Student: The site on ParE, a bacterial plasmid stabilization protein, mixes greasy helix surfaces with an exposed strand and several positive charges. How can one nanobody suit all three?

The target is: MAHIKLTRRANLDLVAIYDYSTEQWGEHVADEYINGLQNVLLLLQDNPKLLTYNPTISSRFQCFRHQKHWLICETIGDVIIVLTVLHTSMNLLENLKKYEPSLEQEAETLYKRLKN

The starting nanobody is: QVQLVESGGGLVQPGGSLRLSCAASGFFLFSYSSSWVRQAPGEGFEWVSSIDSFGDTYDGDSAKGRFTTSRDDAKNTLYLQMSNLQPEDTGVYYCATTFEGDPDNEPDSWGQGTQVTVSS

Predicted starting complex, target first:
Amino acid sequence: MAHIKLTRRANLDLVAIYDYSTEQWGEHVADEYINGLQNVLLLLQDNPKLLTYNPTISSRFQCFRHQKHWLICETIGDVIIVLTVLHTSMNLLENLKKYEPSLEQEAETLYKRLKN
Amino acid sequence: QVQLVESGGGLVQPGGSLRLSCAASGFFLFSYSSSWVRQAPGEGFEWVSSIDSFGDTYDGDSAKGRFTTSRDDAKNTLYLQMSNLQPEDTGVYYCATTFEGDPDNEPDSWGQGTQVTVSS
């Protein structure tokens, strides 16, 4: 059974999405969008095979799209770690390649703390 | 802005019950370890209980058998259900959070506390 956890970066990405959505469309719309993302996290926890490799997004990390955002993940052992949450309009291949070492470090650090 | 706000405190008679809430904003509790800590008048802080991101709870001596910590991720809220309250449970109850990727010895955030008074 898989467990889903967010890095600090991924958690802050959700906060940024919430803040932007609140500013543009108000708290009600932002709440609904974030609740939708949280429901996706539960779905992936129950159905980890929905995470797939998409070469147009990343050759290294697993991906899942919810509306306007990609969840970028890595599975280590029995844990699915959400590395970052990126808007679909970004140059994802270039951005994920650039940040790959730090994303991998953050995931490994989190996994070791969770299994300690 | 990161904020924790406790509520649900009040005056209760010995043997009574209260449910404390801690609402988080500016971050999501899902990936944090969350704790309840209390301070009685004239005393230091006492750890009451914690819940980690896996949902496992850890209770201090004061909480065993009487208090239950839980977390509602959809509401981004931590709860402490207290039962069989006694006068020695009187104090200000705080929630505190630590990101689980960090060392456990320093909370990221503290709330401002909610007063619990147990008196005849």

Tutor: It has to cover hydrophobic surface without depriving polar groups of partners. Every structure and outcome here is a computed prediction, not a laboratory measurement. Numbering runs sequentially along each chain, without an antibody scheme. Edited residues are always the binder's, the residues they touch are the target's, and each trial is compared with the reference, the best design so far.

Student: What does G101F do? This CDR3 glycine only grazes L110 and R113.

Tutor: The modelled interface deteriorates, and the starting design remains the reference. No reliable pose emerges, so contacts cannot explain why.

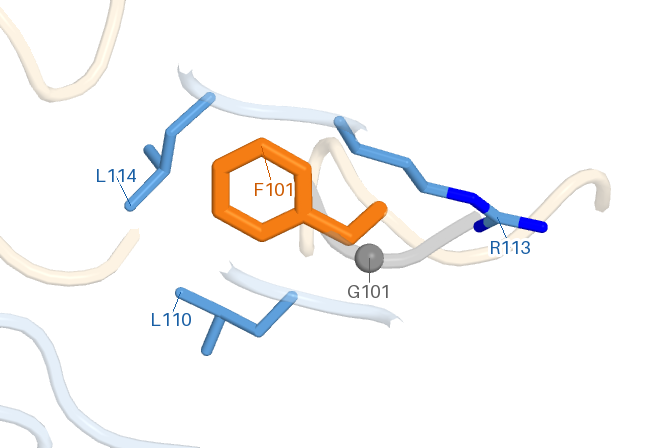
G101F near target L110, R113 and L114, with the old side chain gray, the new one orange and target residues blue. These views use one predicted model apiece and draw its polar contacts as dashes; some don't hold up in repeat predictions, and the text doesn't count them.

Student: And F30W in CDR1, where phenylalanine rests on I4 and L6?

Tutor: It is computed to be favorable and becomes the reference. Tryptophan packs against L6 and L41 and hydrogen-bonds to Q38. Its larger ring and NH donor probably suit a greasy patch with a polar rim.

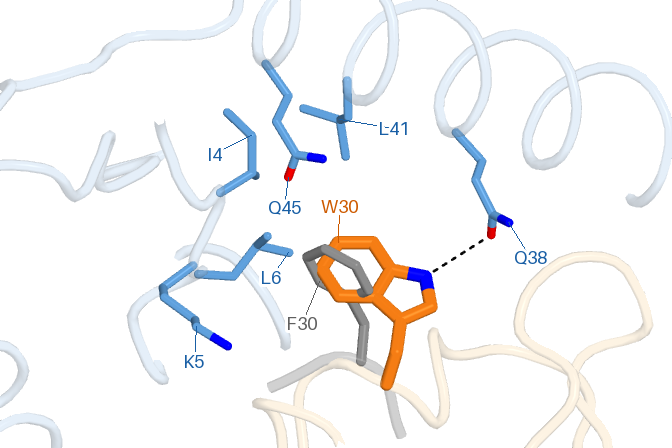
F30W with target I4, L6, Q38 and L41.

Student: Next is F54W/G101F/P103D/D108N. F54 lies against H3, K5 and L114, G101's backbone now bonds to R113, P103 skims R113, and D108 forms a salt bridge with R8.

Tutor: The modelled interface improves, and all four edits carry forward. W54 keeps the same partners, F101 packs on K5, L110, R113 and L114, D103 pairs with R113, and N108 has no lasting contact. Added burial and charge pairing may help, but no single edit can take the credit. G101F was unfavorable alone, so its surroundings seem to matter.

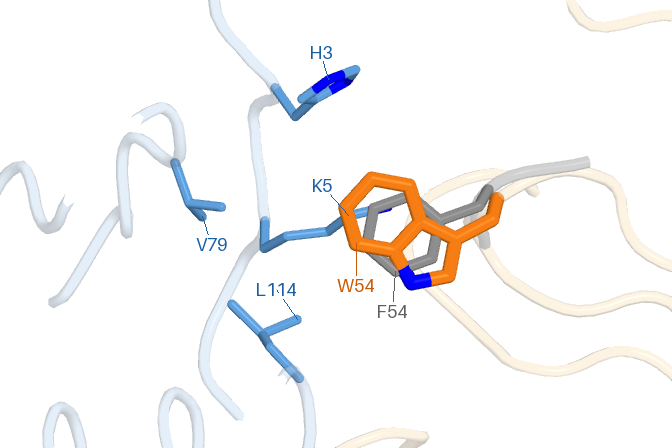
F54W with target H3, K5, V79 and L114.

Student: What about G26F/Y32L/D102W? G26 brushes L14, V15 and Y18, Y32 packs on N11, and D102 has a salt bridge to R8 and a backbone bond to R113.

Tutor: This is far inferior by the score, with no dependable pose. Losing the acid beside R8 is one suspect among three changes.

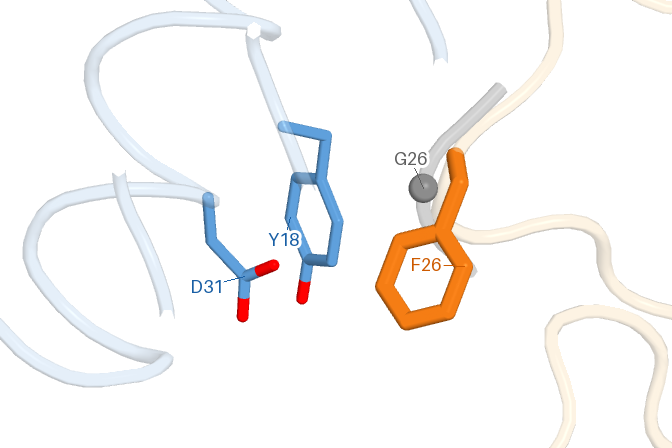
G26F near target Y18 and D31.

Student: W54I replaces the CDR2 ring lying on H3, K5 and L114 with a branched side chain. How does it fare?

Tutor: It is expected to be a much weaker binder. Isoleucine scarcely reaches K5 and loses the other two partners. Hydrophobicity alone seems insufficient where a broad ring can span three residues.

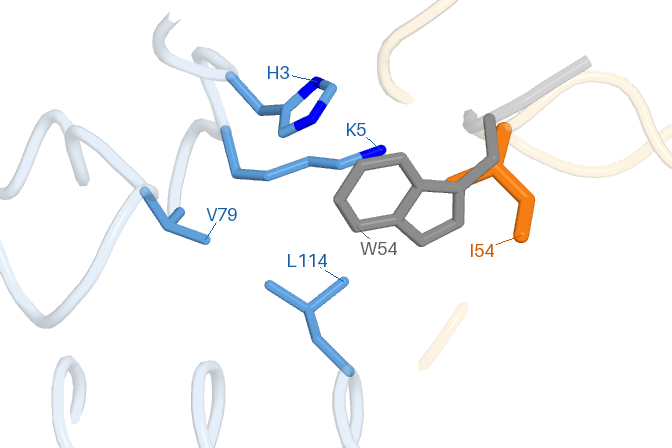
W54I with target H3, K5, V79 and L114.

Student: Take F28T/W30L/W54F/F99Y. F28 covers L14, I34, Q38 and L41; W30 touches I4, L6, Q38 and L41; W54 meets H3, K5 and L114; and F99 lies on R8, N11 and L12.

Tutor: The combination is computed to be unfavorable. T28 touches L6 and bonds to Q38, while L30 keeps L6 and L41 and adds a backbone bond to K5. F54 keeps its partners, and Y99 bonds to the target's backbone. The smaller CDR1 side chains may leave the hydrophobic patch undercovered, though neither is tested alone.

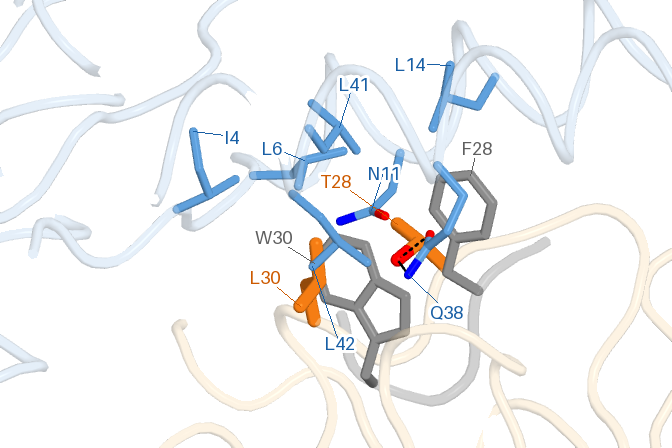
W30L and F28T with target I4, L6, L14, Q38 and L41.

Student: And F28Y/S31L/F99L? F28 and F99 start with those same contacts, while S31 packs on L6 and hydrogen-bonds to N11.

Tutor: The modelled interface deteriorates sharply, and the binder has no trustworthy placement. Leucine cannot make serine's side-chain hydrogen bond, and tyrosine brings a hydroxyl to a greasy spot, but the cause stays unresolved.

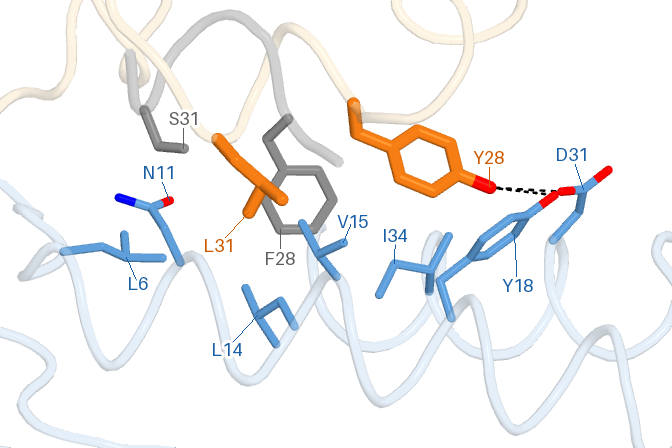
F28Y and S31L near target L6, N11, L14 and I34.

Student: What of G26S/F28K/F99L/F101W? G26 is barely in contact, F28 covers the patch around L14, F99 lies on R8, N11 and L12, and F101 on K5, L110, R113 and L114.

Tutor: A much weaker binder is predicted, again without a credible pose. Burying lysine among hydrophobic residues could be costly, although any of the four edits might contribute.

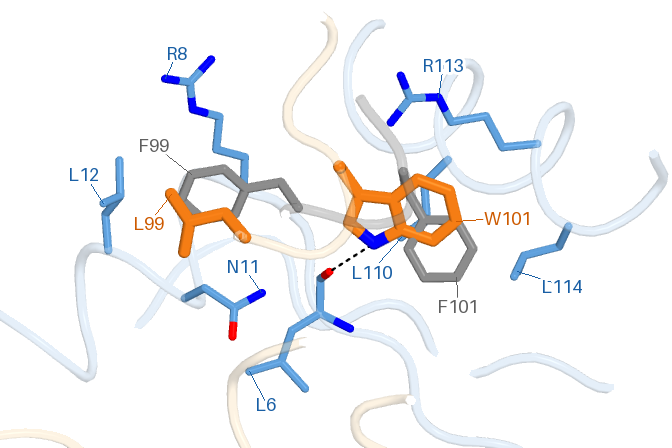
F101W and F99L near target R8, N11, L110, R113 and L114.

Student: Suppose F99Y comes alone, adding a hydroxyl to the ring on R8, N11 and L12.

Tutor: The modelled interface is essentially unchanged, so the reference stays. Tyrosine packs on T7 and R8 and hydrogen-bonds to the backbone of L6 and R8. Those bonds may only repay the lost packing and the cost of stripping water from the hydroxyl.

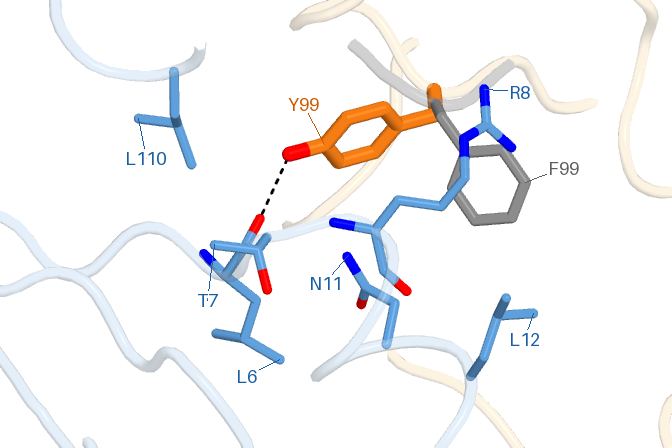
F99Y with target L6, T7, R8, N11 and L12.

Student: Now F28I/S34A/F99Y. F28 touches L14, I34, Q38 and L41, the binder's S34 has no steady partner, and F99 sits as before.

Tutor: This is superior by the score and becomes the reference, with all three edits. I28 packs on L6, L14, I34 and Q38, A34 still has no regular contact, and Y99 makes its backbone bonds. The binder's W30 trades L6 for L42 and Q45. Since F99Y alone is neutral, CDR1 repacking is a plausible reason, but the contributions cannot be separated.

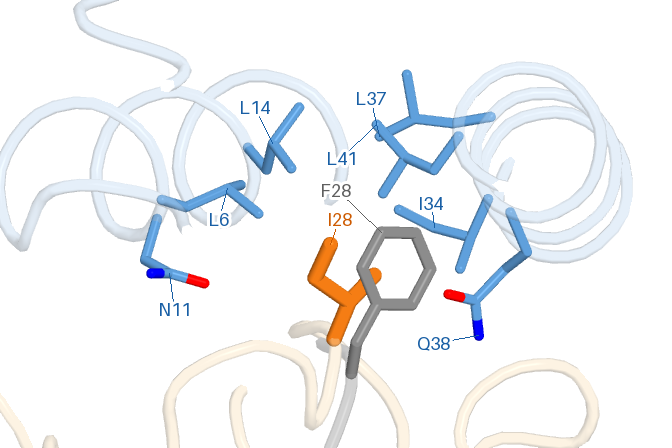
F28I with target L6, L14, I34, Q38 and L41.

Student: What happens with F101T, at the ring touching K5, L110, R113 and L114?

Tutor: It is computed to be strongly unfavorable. Threonine keeps L110 and R113, with a backbone bond to the latter, but loses K5 and L114. In this setting the ring apparently bridges the target's strand and its C-terminal region, a gap too wide for threonine.

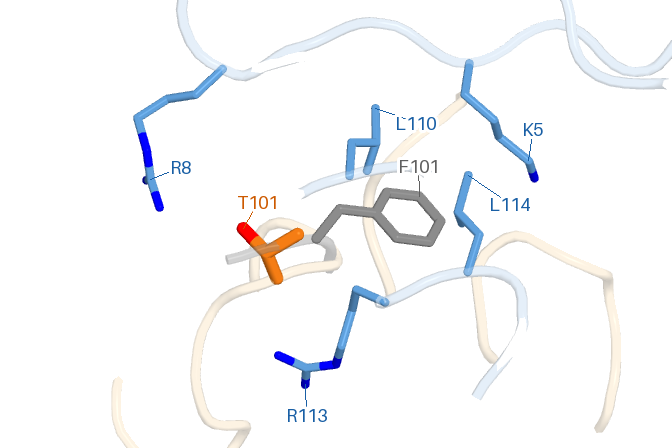
F101T with target K5, L110, R113 and L114.

Student: S53D puts an acid where serine hydrogen-bonds to K5, through both backbone and side chain. What follows?

Tutor: The modelled interface deteriorates greatly. Aspartate keeps the backbone bond and forms a salt bridge with K5, yet the binder's F101 loses its packing on that lysine. The contacts don't fully explain the drop; perhaps the charge is costly to bury or disturbs K5's fit.

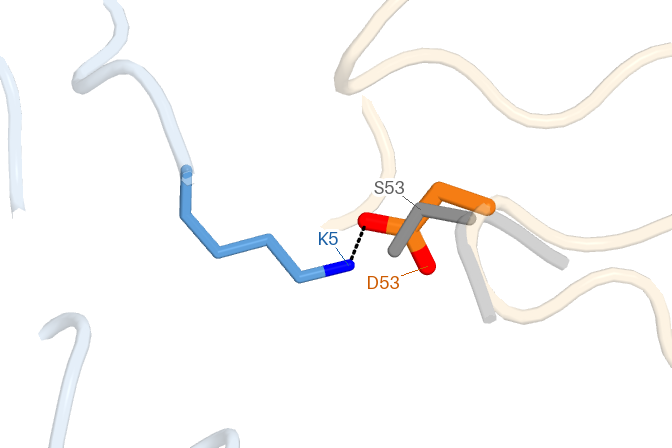
S53D beside target K5.

Student: Consider S31P/W54G/D102P. S31 packs on L6 and bonds to its backbone, W54 covers H3, K5, L114 and K115, and D102 pairs with R8.

Tutor: By the score it is far inferior. The pose shifts: P31 moves to N11 and L14, G54 only grazes Q45, and P102 hardly meets R8. Removing a hydrogen-bond donor, a ring and a charge together probably leaves too little to hold the original position.

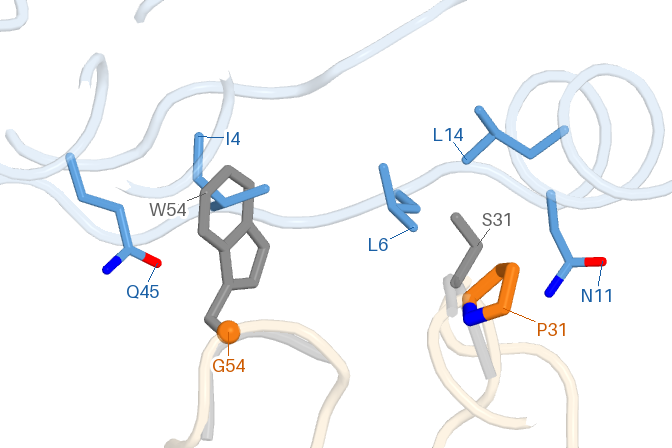
S31P and W54G with target L6, N11, L14 and Q45, the old binder laid onto the new pose.

Student: How about D103W, where aspartate has a salt bridge to R113?

Tutor: Expect a much weaker binder. Tryptophan packs on R113, and the binder's D102 picks up a salt bridge there, but its D104 loses hold of R8. The loop's network of charges seems worth more than a ring against arginine.

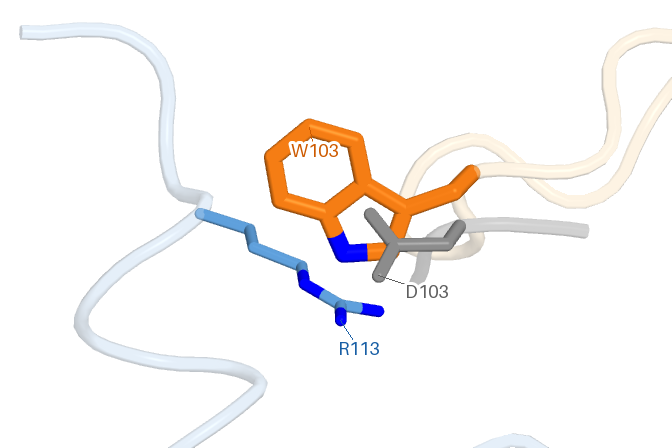
D103W beside target R113.

Student: And next door, D102Y, at the acid paired with R8?

Tutor: The modelled interface deteriorates markedly here too. Tyrosine packs on R8 without offsetting its charge, and the binder's D104 loses packing and a backbone bond there. This isolated edit suggests that R8 prefers an acidic partner at 102.

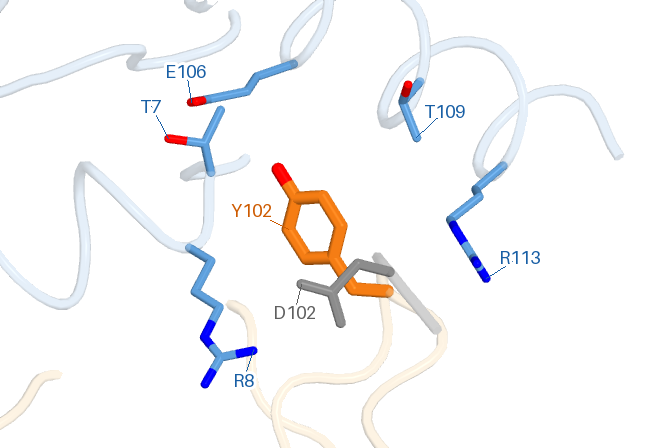
D102Y with target T7, R8, T109 and R113.

Student: Next comes G26V/I28E/Y99W/D104F. G26 skims V15 and Y18, I28 sits on L6, L14, I34 and Q38, Y99 engages L6 through R8, and D104 holds R8 by packing, a backbone bond and a salt bridge.

Tutor: The set is computed to be highly unfavorable and yields no reliable pose. It puts a charge in the greasy patch and removes one beside arginine; either could hurt, as could the other two edits.

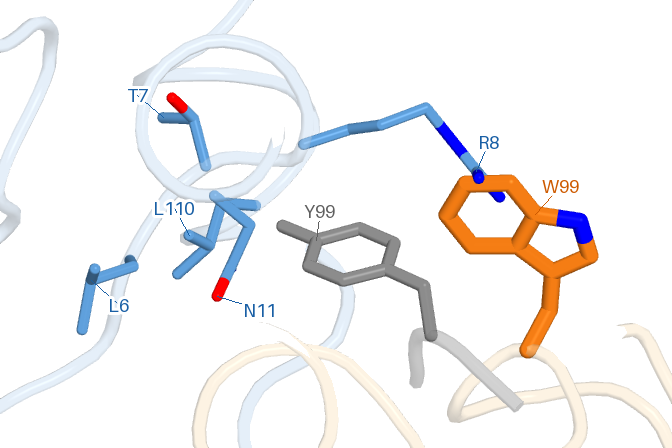
Y99W near target L6, T7, R8 and N11, with the variant laid onto the earlier design's pose.

Student: What about G26N/S31K/Y32R? G26 still grazes V15 and Y18, S31 engages L6, and Y32 rests on N11.

Tutor: It is far inferior by the score, with the placement uncertain. Two long positive side chains near the target's K5 and R8 might crowd or repel, but that is conjecture.

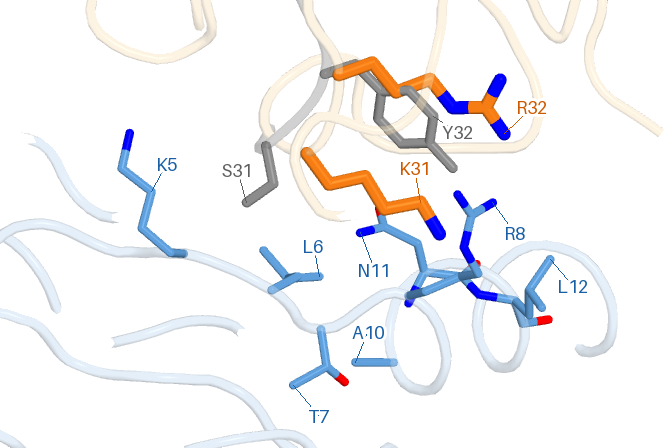
S31K and Y32R near target K5, L6, R8 and N11, with the variant laid onto the earlier design's pose.

Student: Then D52F/F101A/D103K. D52 pairs with K115, F101 spans K5, L110, R113 and L114, and D103 pairs with R113.

Tutor: Predicted binding is much weaker. F52 has no stable partner, A101 keeps only L110, and K103 hardly touches R113. Two salt bridges and most of the ring's packing vanish together, consistent with the single edits at 101 and 103.

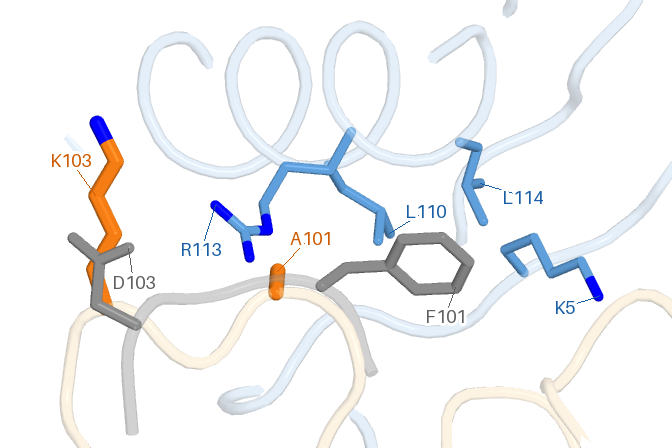
F101A and D103K with target K5, L110, R113 and L114.

Student: And G26Y/F27Y/D52S? G26 brushes V15 and Y18, F27 just reaches V15, and D52 pairs with K115.

Tutor: The modelled interface deteriorates steeply. Y26 packs on Y18 and Y27 on V15, but S52 loses K115, and the binder's I28 slips off L6 and I34. The gains at the edge may come at the expense of central packing, or the lost salt bridge may dominate.

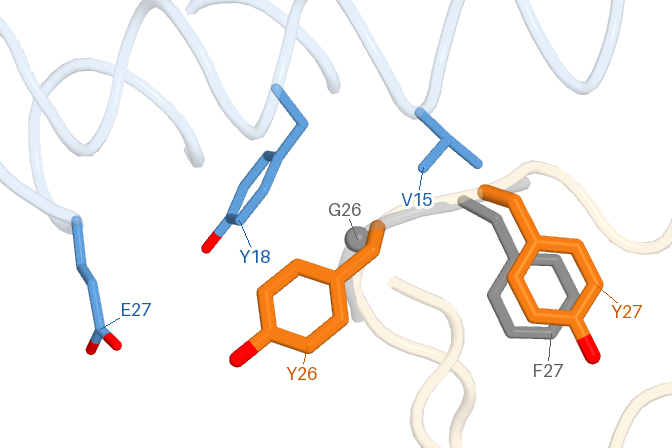
G26Y and F27Y with target V15, Y18 and E27.

Student: Which design is best overall?

Tutor: The reference carrying F28I/F30W/S34A/F54W/F99Y/G101F/P103D/D108N. It is far superior to the start by the score, and its interface is predicted with confidence.

Its sequence is: QVQLVESGGGLVQPGGSLRLSCAASGFILWSYSASWVRQAPGEGFEWVSSIDSWGDTYDGDSAKGRFTTSRDDAKNTLYLQMSNLQPEDTGVYYCATTYEFDDDNEPNSWGQGTQVTVSS

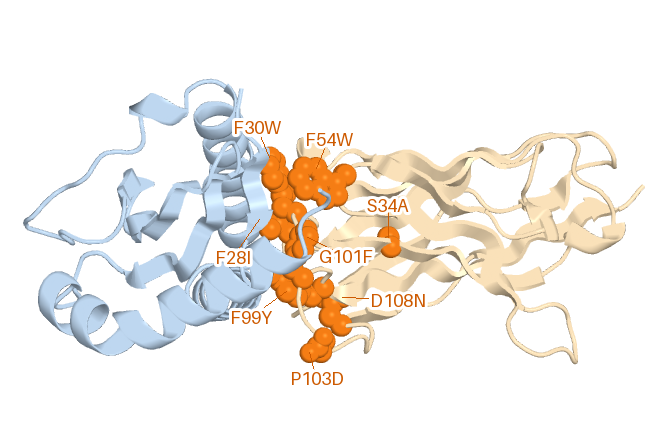
The whole final complex, with the target pale blue, the binder pale orange and side chains that differ from the start as orange spheres.

Student: So what does this target want from a binder?

Tutor: The predictions favor hydrophobic packing flanked by well-placed acids. In CDR1, binder I28 covers target L6, L14 and I34, while W30 reaches I4, L41, L42 and Q45. Broad rings suit binder positions 54 and 101, both against target K5 and L114, although F101 pays off only alongside other edits. At binder position 99, phenylalanine and tyrosine do about equally well.

Small polar serines at binder positions 31 and 53 hydrogen-bond to the target's strand. Binder D102 and D104 meet target R8, D103 meets R113, and D52 and D56 meet K115, with the clearest evidence for 102 and 103.

The predictions argue against shrinking the rings at 54 and 101, swapping the acids at 102 and 103 for aromatics, or making 53 acidic merely because a lysine is near. Charge at 28, replacing serine 31 and replacing glycine 26 also look risky, though they appear only in combinations.